User: The target is a helix-turn-helix transcriptional regulator from Salmonella enterica.

Target sequence: MQHFVRWIEDHIEEDKTIDDLVNYTGYSRRAVQLMFKKEFGLPVGTYMWQRKMCRAATLLRLTKLSVIEIAHRVHFGGDQNFGRALSVHLI

Starting minibinder: NEKIKQIEKELNALPSAFFIGLIKLIKAEKSGGPSDEEEIEKLRKELRRLSKKIEDLFDELDEEYDEEEEEQQ

Structure prediction before any mutation:
């Protein structure tokens, strides 16, 4: 299990998904979710989302990186929805 | 699977909304003025609601994938 968490942390700033973790482990999607939920009490997707959110908050508080740069680093959501959301914020 | 597509569509939109709220919260915290205290509380409350909704969607997505996997057995 520590192996799953380390992989997630090493790839939080990459365009990686739950499917990439599943492929990395060689287990089925269900097996990965069950093992992770047993250890952490929440779905893998929720954990990855929370880690991306934490990284973004840290970058926003501690750096002068632009919002666009931070968004690219943590790969929030799809590009189209994210681009629209940024436009609303900047106005 | 239609239900999975619907959940994925919501999961694409909600994280962006949360990120925008996070930006607003952090900007309000950095300004640090007492006049921002009510806005900060409102933003935190909104972010908690969005976070819970996103977590529930991930749970629902896992359940839908489990059902789809069983159907293909």
């Amino acid at each position: 299990m520590q192996h799953f968490v380390r992989w997630i942390e090493d790839h939080i700033e990459e365009d990686k998904t739950i499917d990439d973790l599943v492929n990395y482990t060689g287990y089925s999607r269900r097996a990965v979710q069950l093992m992770f939920k047993k250890e952490f009490g929440l779905p893998v997707g929720t954990y990855m989302w929370q880690r991306k959110m934490c990284r973004a908050a840290t970058l926003l508080r501690l750096t002068k990186l632009s919002v666009i740069e931070i968004a690219h680093r943590v790969h929030f959501g799809g590009d189209q929805n994210f681009g629209r959301a940024l436009s609303v914020h900047l106005i | 699977n239609e239900k999975i597509k619907q959940i994925e569509k919501e999961l694409n939109a909600l994280p962006s909304a949360f990120f925008i709220g996070l930006i607003k919260l952090i900007k309000a915290e950095k300004s640090g003025g007492p006049s921002d205290e009510e806005e900060i509380e409102k933003l935190r409350k909104e972010l908690r609601r969005l976070s819970k909704k996103i977590e529930d969607l991930f749970d629902e997505l896992d359940e839908e994938y489990d059902e789809e996997e069983e159907e293909q057995q």

Advisor: All structures and binding effects described here are inferred by computation, not observed in experiments.

User: What does N12H/F19I/I26V do to the binder?

Advisor: It is predicted to destabilize the complex, so the starting design stays. Binder Phe19 had filled a hydrophobic pocket formed by the target's Ala56, Leu60, Val67, Ile70, Ala71, Phe76 and Phe82. Isoleucine may be too small for it, but the variant has no reliable pose, and the three effects cannot be separated.

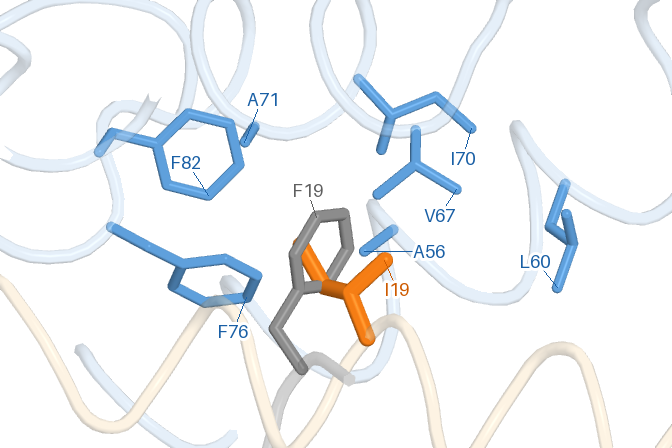
F19I, with the old side chain gray, the new one orange, and target residues including Leu60, Val67, Phe76 and Phe82 blue. Throughout, dashed lines are the polar contacts of just the one model drawn; some don't hold up in repeat predictions, and the text doesn't count them.

User: How about E55F, in the binder's second helix?

Advisor: The substitution is predicted to be tolerated, without a gain, and is not kept. Glu55 lay against target Thr46 and hydrogen-bonded to Gln50. Phenylalanine gives up that bond but covers the target's Leu42, Pro43 and Thr46, apparently an even trade.

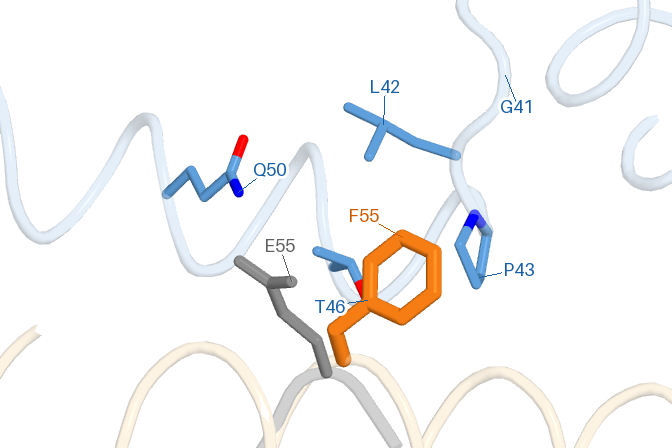
E55F beside target Leu42, Pro43, Thr46 and Gln50.

User: And I23V, in the first helix?

Advisor: The modelled interface is about as good as before, so isoleucine stays. Valine preserves the contacts with target Leu60 and Val67 and also meets Leu90, suggesting that either branched hydrophobic residue fits.

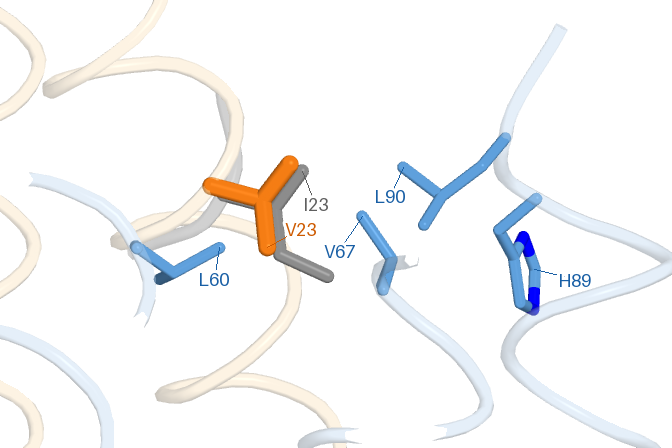
I23V with target Leu60, Val67 and Leu90.

User: What happens with S16T/K27D/I54P?

Advisor: This variant is predicted to be severely damaging and is dropped. Binder Ser16 had touched target Phe82, binder Ile54 had rested on target Trp49, and Lys27 had no consistent partner. No dependable pose emerges. Proline could disrupt the second helix, though it is not tested alone.

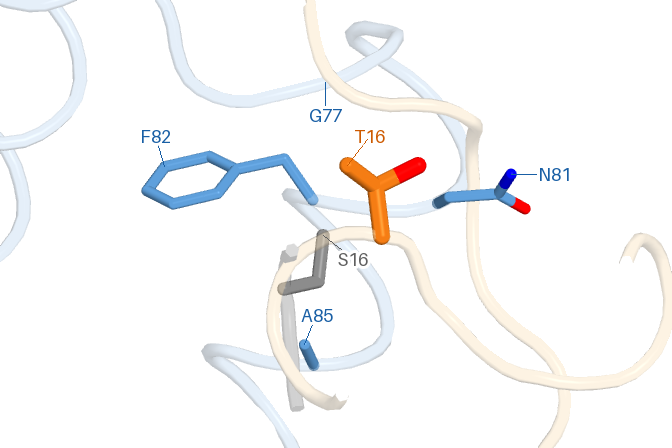
S16T, overlaid on the earlier design's pose, near target Asn81, Phe82 and Ala85.

User: What about N12S/P15F/D59E?

Advisor: The modelled interface improves greatly, making this the best design so far. Asn12 only grazed target Gly77, whereas Ser12 hydrogen-bonds to target Asp79. Pro15 touched only target Trp49, while Phe15 reaches Phe76 too. The longer Glu59 keeps its contact with target Pro43 and adds a salt bridge to Lys37. Any of the three could contribute.

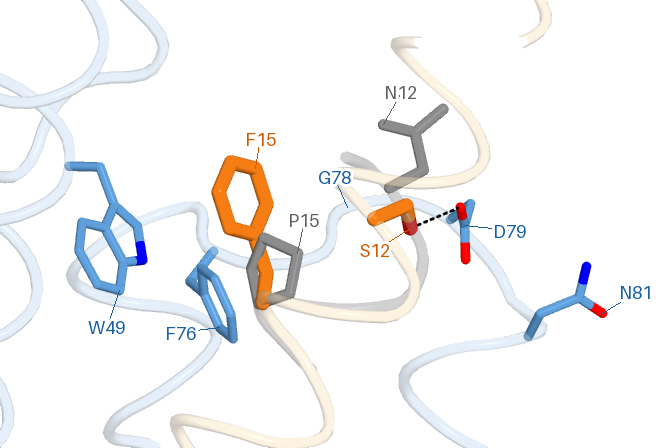
P15F and N12S with target Trp49, Phe76 and Asp79.

User: How does E55D fare on that design?

Advisor: It is predicted to destabilize the complex, so glutamate stays. Glu55 now lies along the target's Leu42, Pro43 and Thr46, and the shorter aspartate only brushes Thr46, Trp49 and Gln50. Since phenylalanine was tolerated earlier, reach probably matters more than charge.

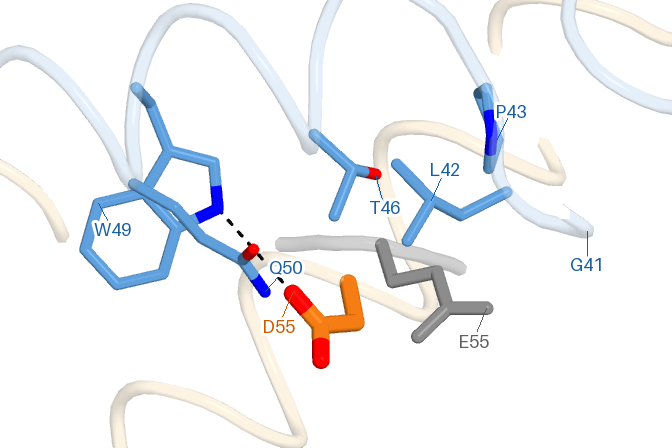
E55D near target Leu42, Pro43, Thr46 and Gln50.

User: What is the effect of I23M/I26Q/K30E?

Advisor: The modelled interface deteriorates sharply, and the variant is set aside. The two isoleucines had together covered target Ala57, Leu60, Arg61, Val67 and Leu90, while binder Lys30 hydrogen-bonded to the backbone of target Leu60. Glutamine brings polarity to a hydrophobic patch, and glutamate cannot donate that bond. Without a trustworthy pose, these remain possible explanations.

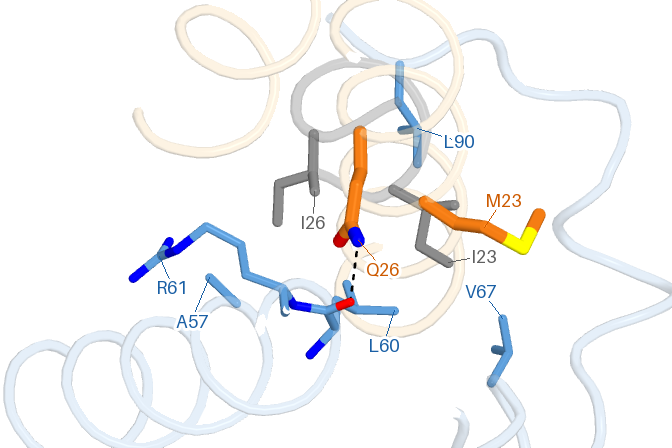
I26Q and I23M with target Ala57, Leu60, Arg61, Val67 and Leu90.

User: And I23D/Y65L/D66Q?

Advisor: It is predicted to destabilize the complex strongly and is not kept. Binder Tyr65 had leaned on target Arg29, and binder Asp66 hardly reached target Arg30. Burying a charge at binder position 23, among target Leu60, Val67 and Leu90, is a plausible cause, but the pose is uncertain and the substitution is not isolated.

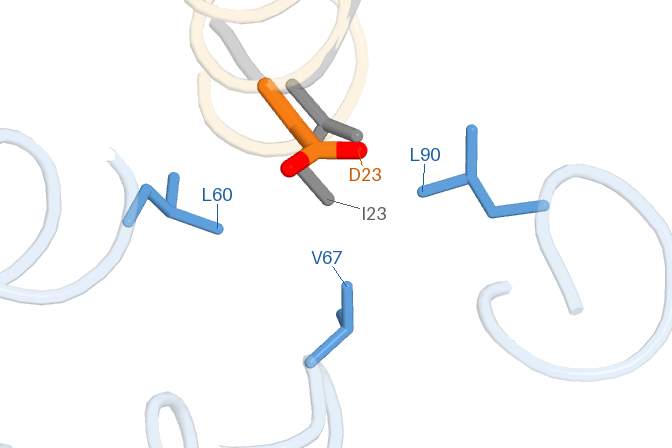
I23D, overlaid on the earlier design's pose, among target Leu60, Val67 and Leu90.

User: What does F15L do?

Advisor: Leucine is predicted to be damaging, so Phe15 remains. It still touches target Trp49 and Phe76, but binder Phe19 loses target Phe82, and binder Leu22 loses target Leu60. A broad aromatic ring may seat the first helix better.

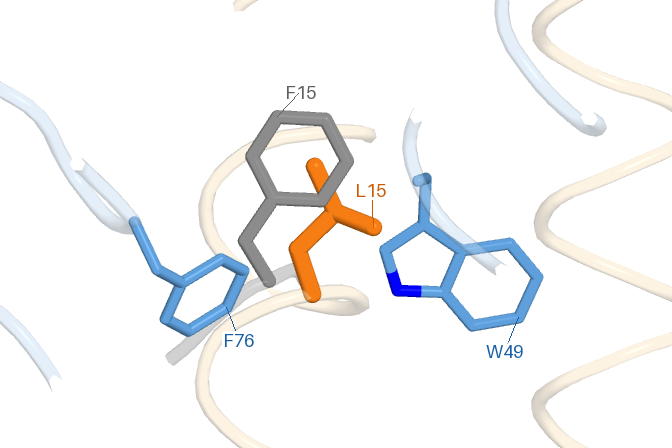
F15L with target Trp49 and Phe76.

User: How about I26V alone?

Advisor: It is predicted to be tolerated but brings no benefit, so Ile26 stays. Valine loses target Ala57 while keeping Leu60 and Arg61. This suggests that the first variant's predicted loss owed more to N12H or F19I.

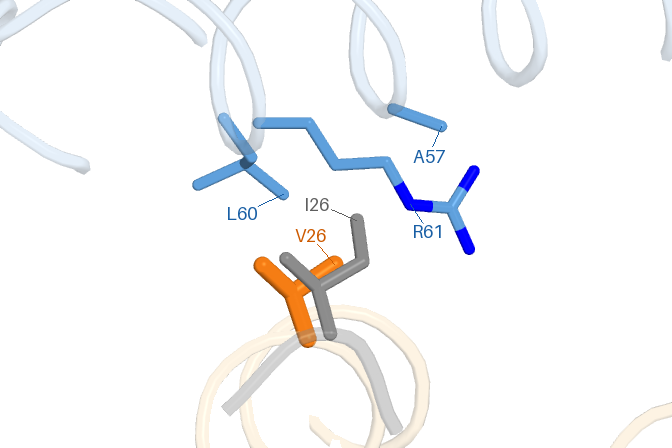
I26V beside target Ala57, Leu60 and Arg61.

User: What comes of F15P?

Advisor: The modelled interface deteriorates greatly, and Phe15 is retained. Proline touches target Trp49 but not Phe76, and binder Phe19 loses target Met53. Proline also lacks the backbone hydrogen that supports a helix. This reversal suggests that P15F supplied much of the earlier predicted gain.

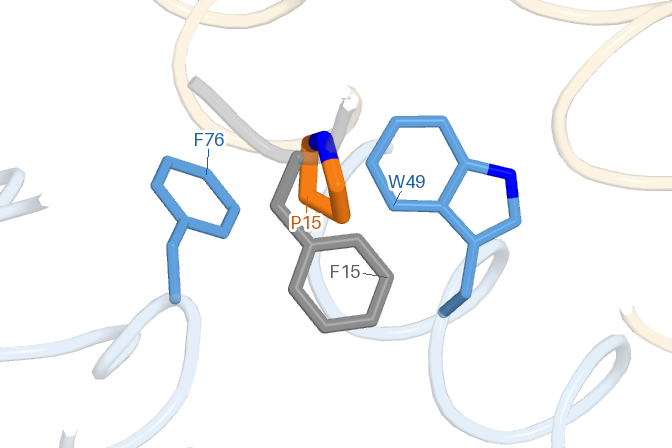
F15P with target Trp49 and Phe76.

User: And F58H?

Advisor: Histidine is predicted to stabilize the complex, giving a new best design so far. Like phenylalanine, it lies over target Pro43, Gly45 and Thr46, but it also hydrogen-bonds to both the backbone and the side chain of Thr46. A polar ring seems to suit this partly polar surface.

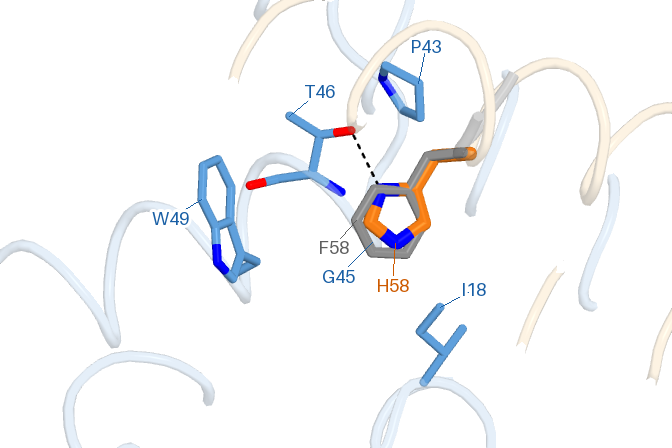
F58H near target Pro43, Gly45, Thr46 and Trp49.

User: Does I54V change anything?

Advisor: The prediction is essentially unchanged, and Ile54 stays. Both side chains rest on target Trp49, so the extra methyl group appears dispensable.

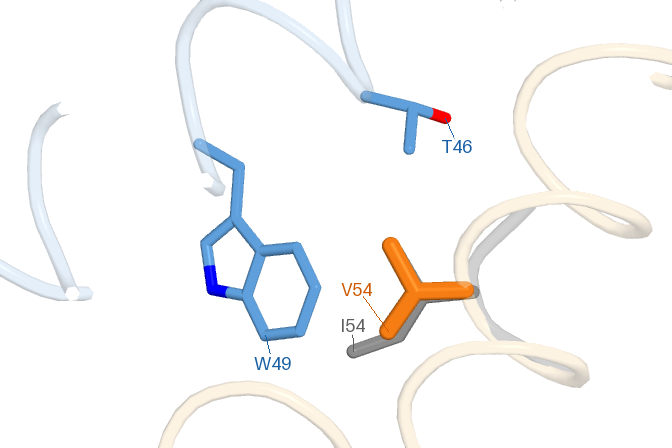
I54V beside target Thr46 and Trp49.

User: What about K24N/E29A/D66N?

Advisor: The combination is predicted to be tolerated, with no advantage, and is not adopted. Binder position 24 loses its contact with target His89, and Ala29 cannot make the salt bridge from binder Glu29 to target Arg61. Meanwhile, binder Asn66 meets target Arg30 and hydrogen-bonds to Gln33, both only grazed before. These peripheral changes may be minor or may cancel.

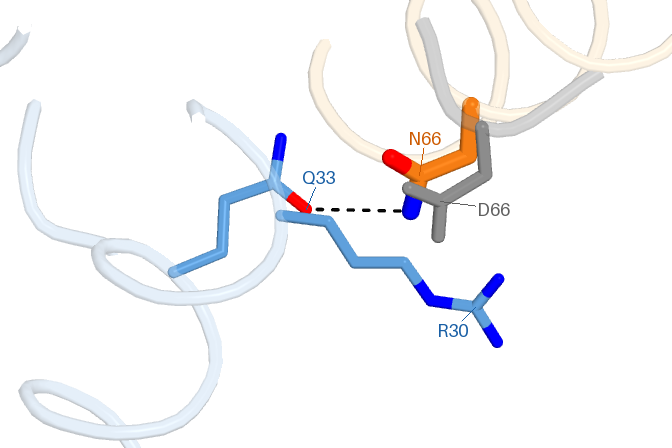
D66N with target Arg30 and Gln33.

User: How does S12A/K30R/H58F turn out?

Advisor: It is predicted to destabilize the complex and is discarded. Binder Ala12 cannot hydrogen-bond to target Asp79, and binder Phe58 forfeits the bonds to target Thr46. Binder Arg30 adds a bond to the backbone of target Arg61, evidently without compensating. The earlier result at position 58 makes H58F a likely contributor.

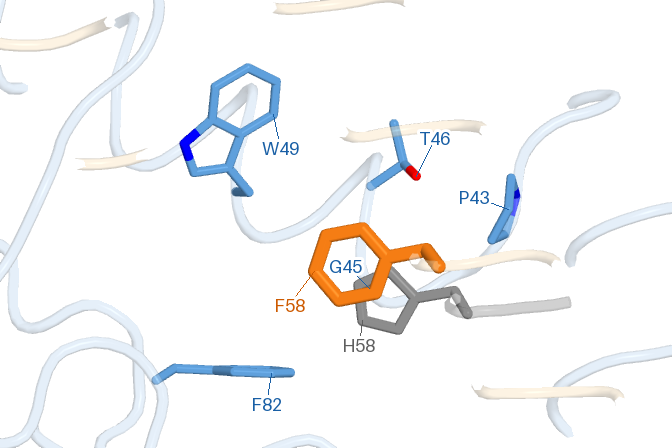
H58F near target Pro43, Gly45, Thr46 and Trp49.

User: What happens with F18Y/F19D/D62Y?

Advisor: The variant is predicted to be highly damaging and is not carried forward. Binder Tyr18 keeps its contacts with target Trp49 and Met53, and binder Tyr62 extends from target Gln33 to Lys37, Leu42 and Pro43. But binder Asp19 abandons much of the hydrophobic pocket, hydrogen-bonding instead to target Trp49 and the Gly77 backbone. The pose shifts, and binder Leu22 loses target Ala57 and Leu60. Replacing the buried ring with a charge is the likeliest cause, though it is not isolated.

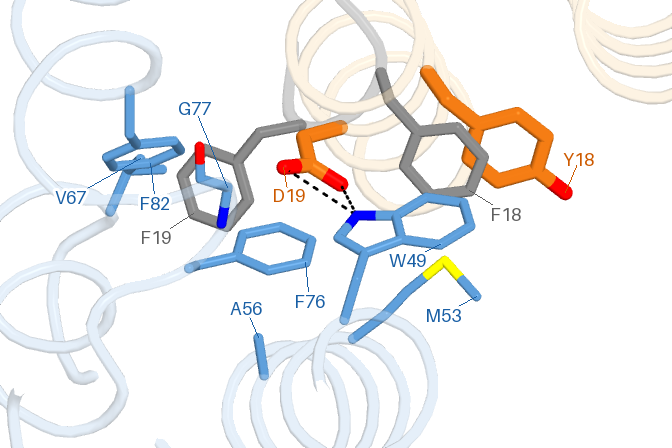
F19D and F18Y with target Trp49, Met53, Val67, Phe76, Gly77 and Phe82.

User: And I23V/S35A/Y65K?

Advisor: This is predicted to be advantageous and becomes the best design so far. Binder Ile23 had been touching only target Val67, whereas Val23 also reaches Leu60 and Leu90, and binder Ile20 and Lys24 gain Leu90 too. Binder Lys65 lies against target Arg29 as tyrosine did. Position 35 makes no lasting contact, though alanine may favor the helix. I23V alone was neutral in an earlier design, so the credit cannot be assigned.

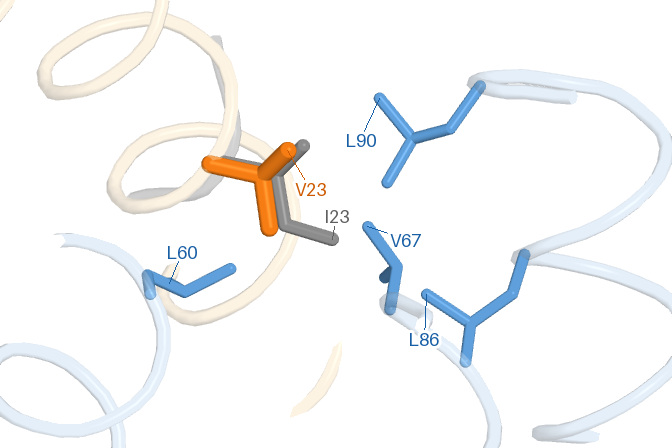
I23V with target Leu60, Val67, Leu86 and Leu90.

User: What does H58F do by itself here?

Advisor: The modelled interface deteriorates, so His58 stays. Phenylalanine covers the same target residues, Pro43, Gly45 and Thr46, but cannot make the hydrogen bonds to Thr46, supporting the inference that they explain histidine's advantage.

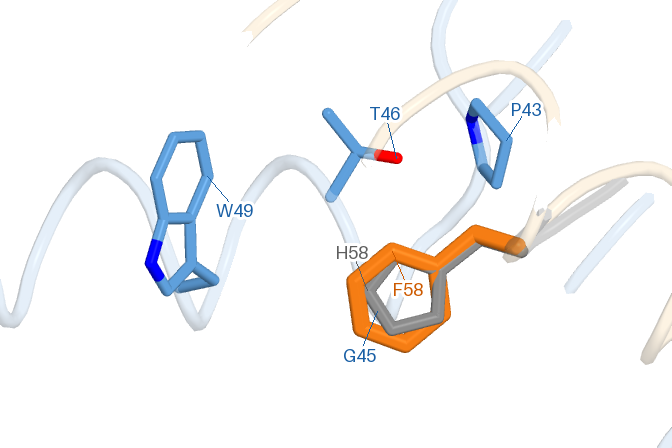
H58F with target Pro43, Gly45 and Thr46.

User: Which design is best overall, and what does this target want?

Advisor: The best carries N12S/P15F/I23V/S35A/F58H/D59E/Y65K. It has a confidently modelled interface and is predicted to bind far better than the start.

Final sequence: NEKIKQIEKELSALFSAFFIGLVKLIKAEKSGGPADEEEIEKLRKELRRLSKKIEDLHEELDEEKDEEEEEQQ

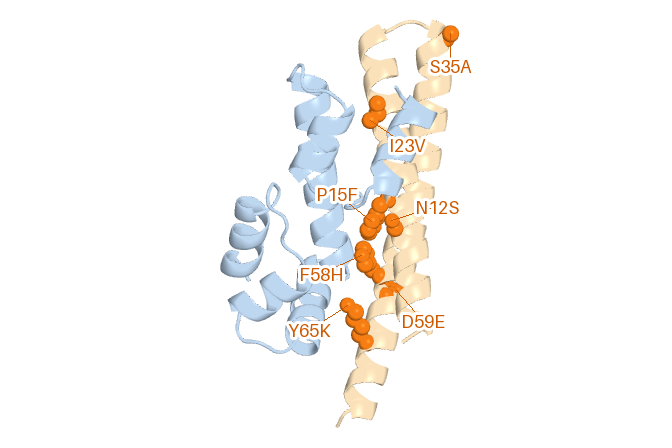
The whole final complex, with the target pale blue, the binder pale orange, and side chains that differ from the start as orange spheres.

The predictions favor a hydrophobic face on the binder's first helix. Phe15 spans target Trp49 and Phe76, and does better than leucine or proline. Phe19 fills the pocket around target Val67, Ile70, Phe76 and Phe82, although it is never changed alone. Binder Phe18, Ile20 and Leu22 extend this face, and positions 23 and 26 accept isoleucine or valine against target Leu60 and its neighbors.

On the second helix, the predictions favor histidine at 58 for hydrogen bonding to target Thr46, a side chain at 55 long enough to reach target Leu42 and Pro43, and a branched hydrophobic residue at 54 against target Trp49. Peripheral contacts, such as the salt bridge from binder Glu29, appear more negotiable. Avoid proline at 15 and aspartate at 55 and, on the less direct evidence of combined substitutions, proline at 54 and charged or polar residues at 19, 23 and 26.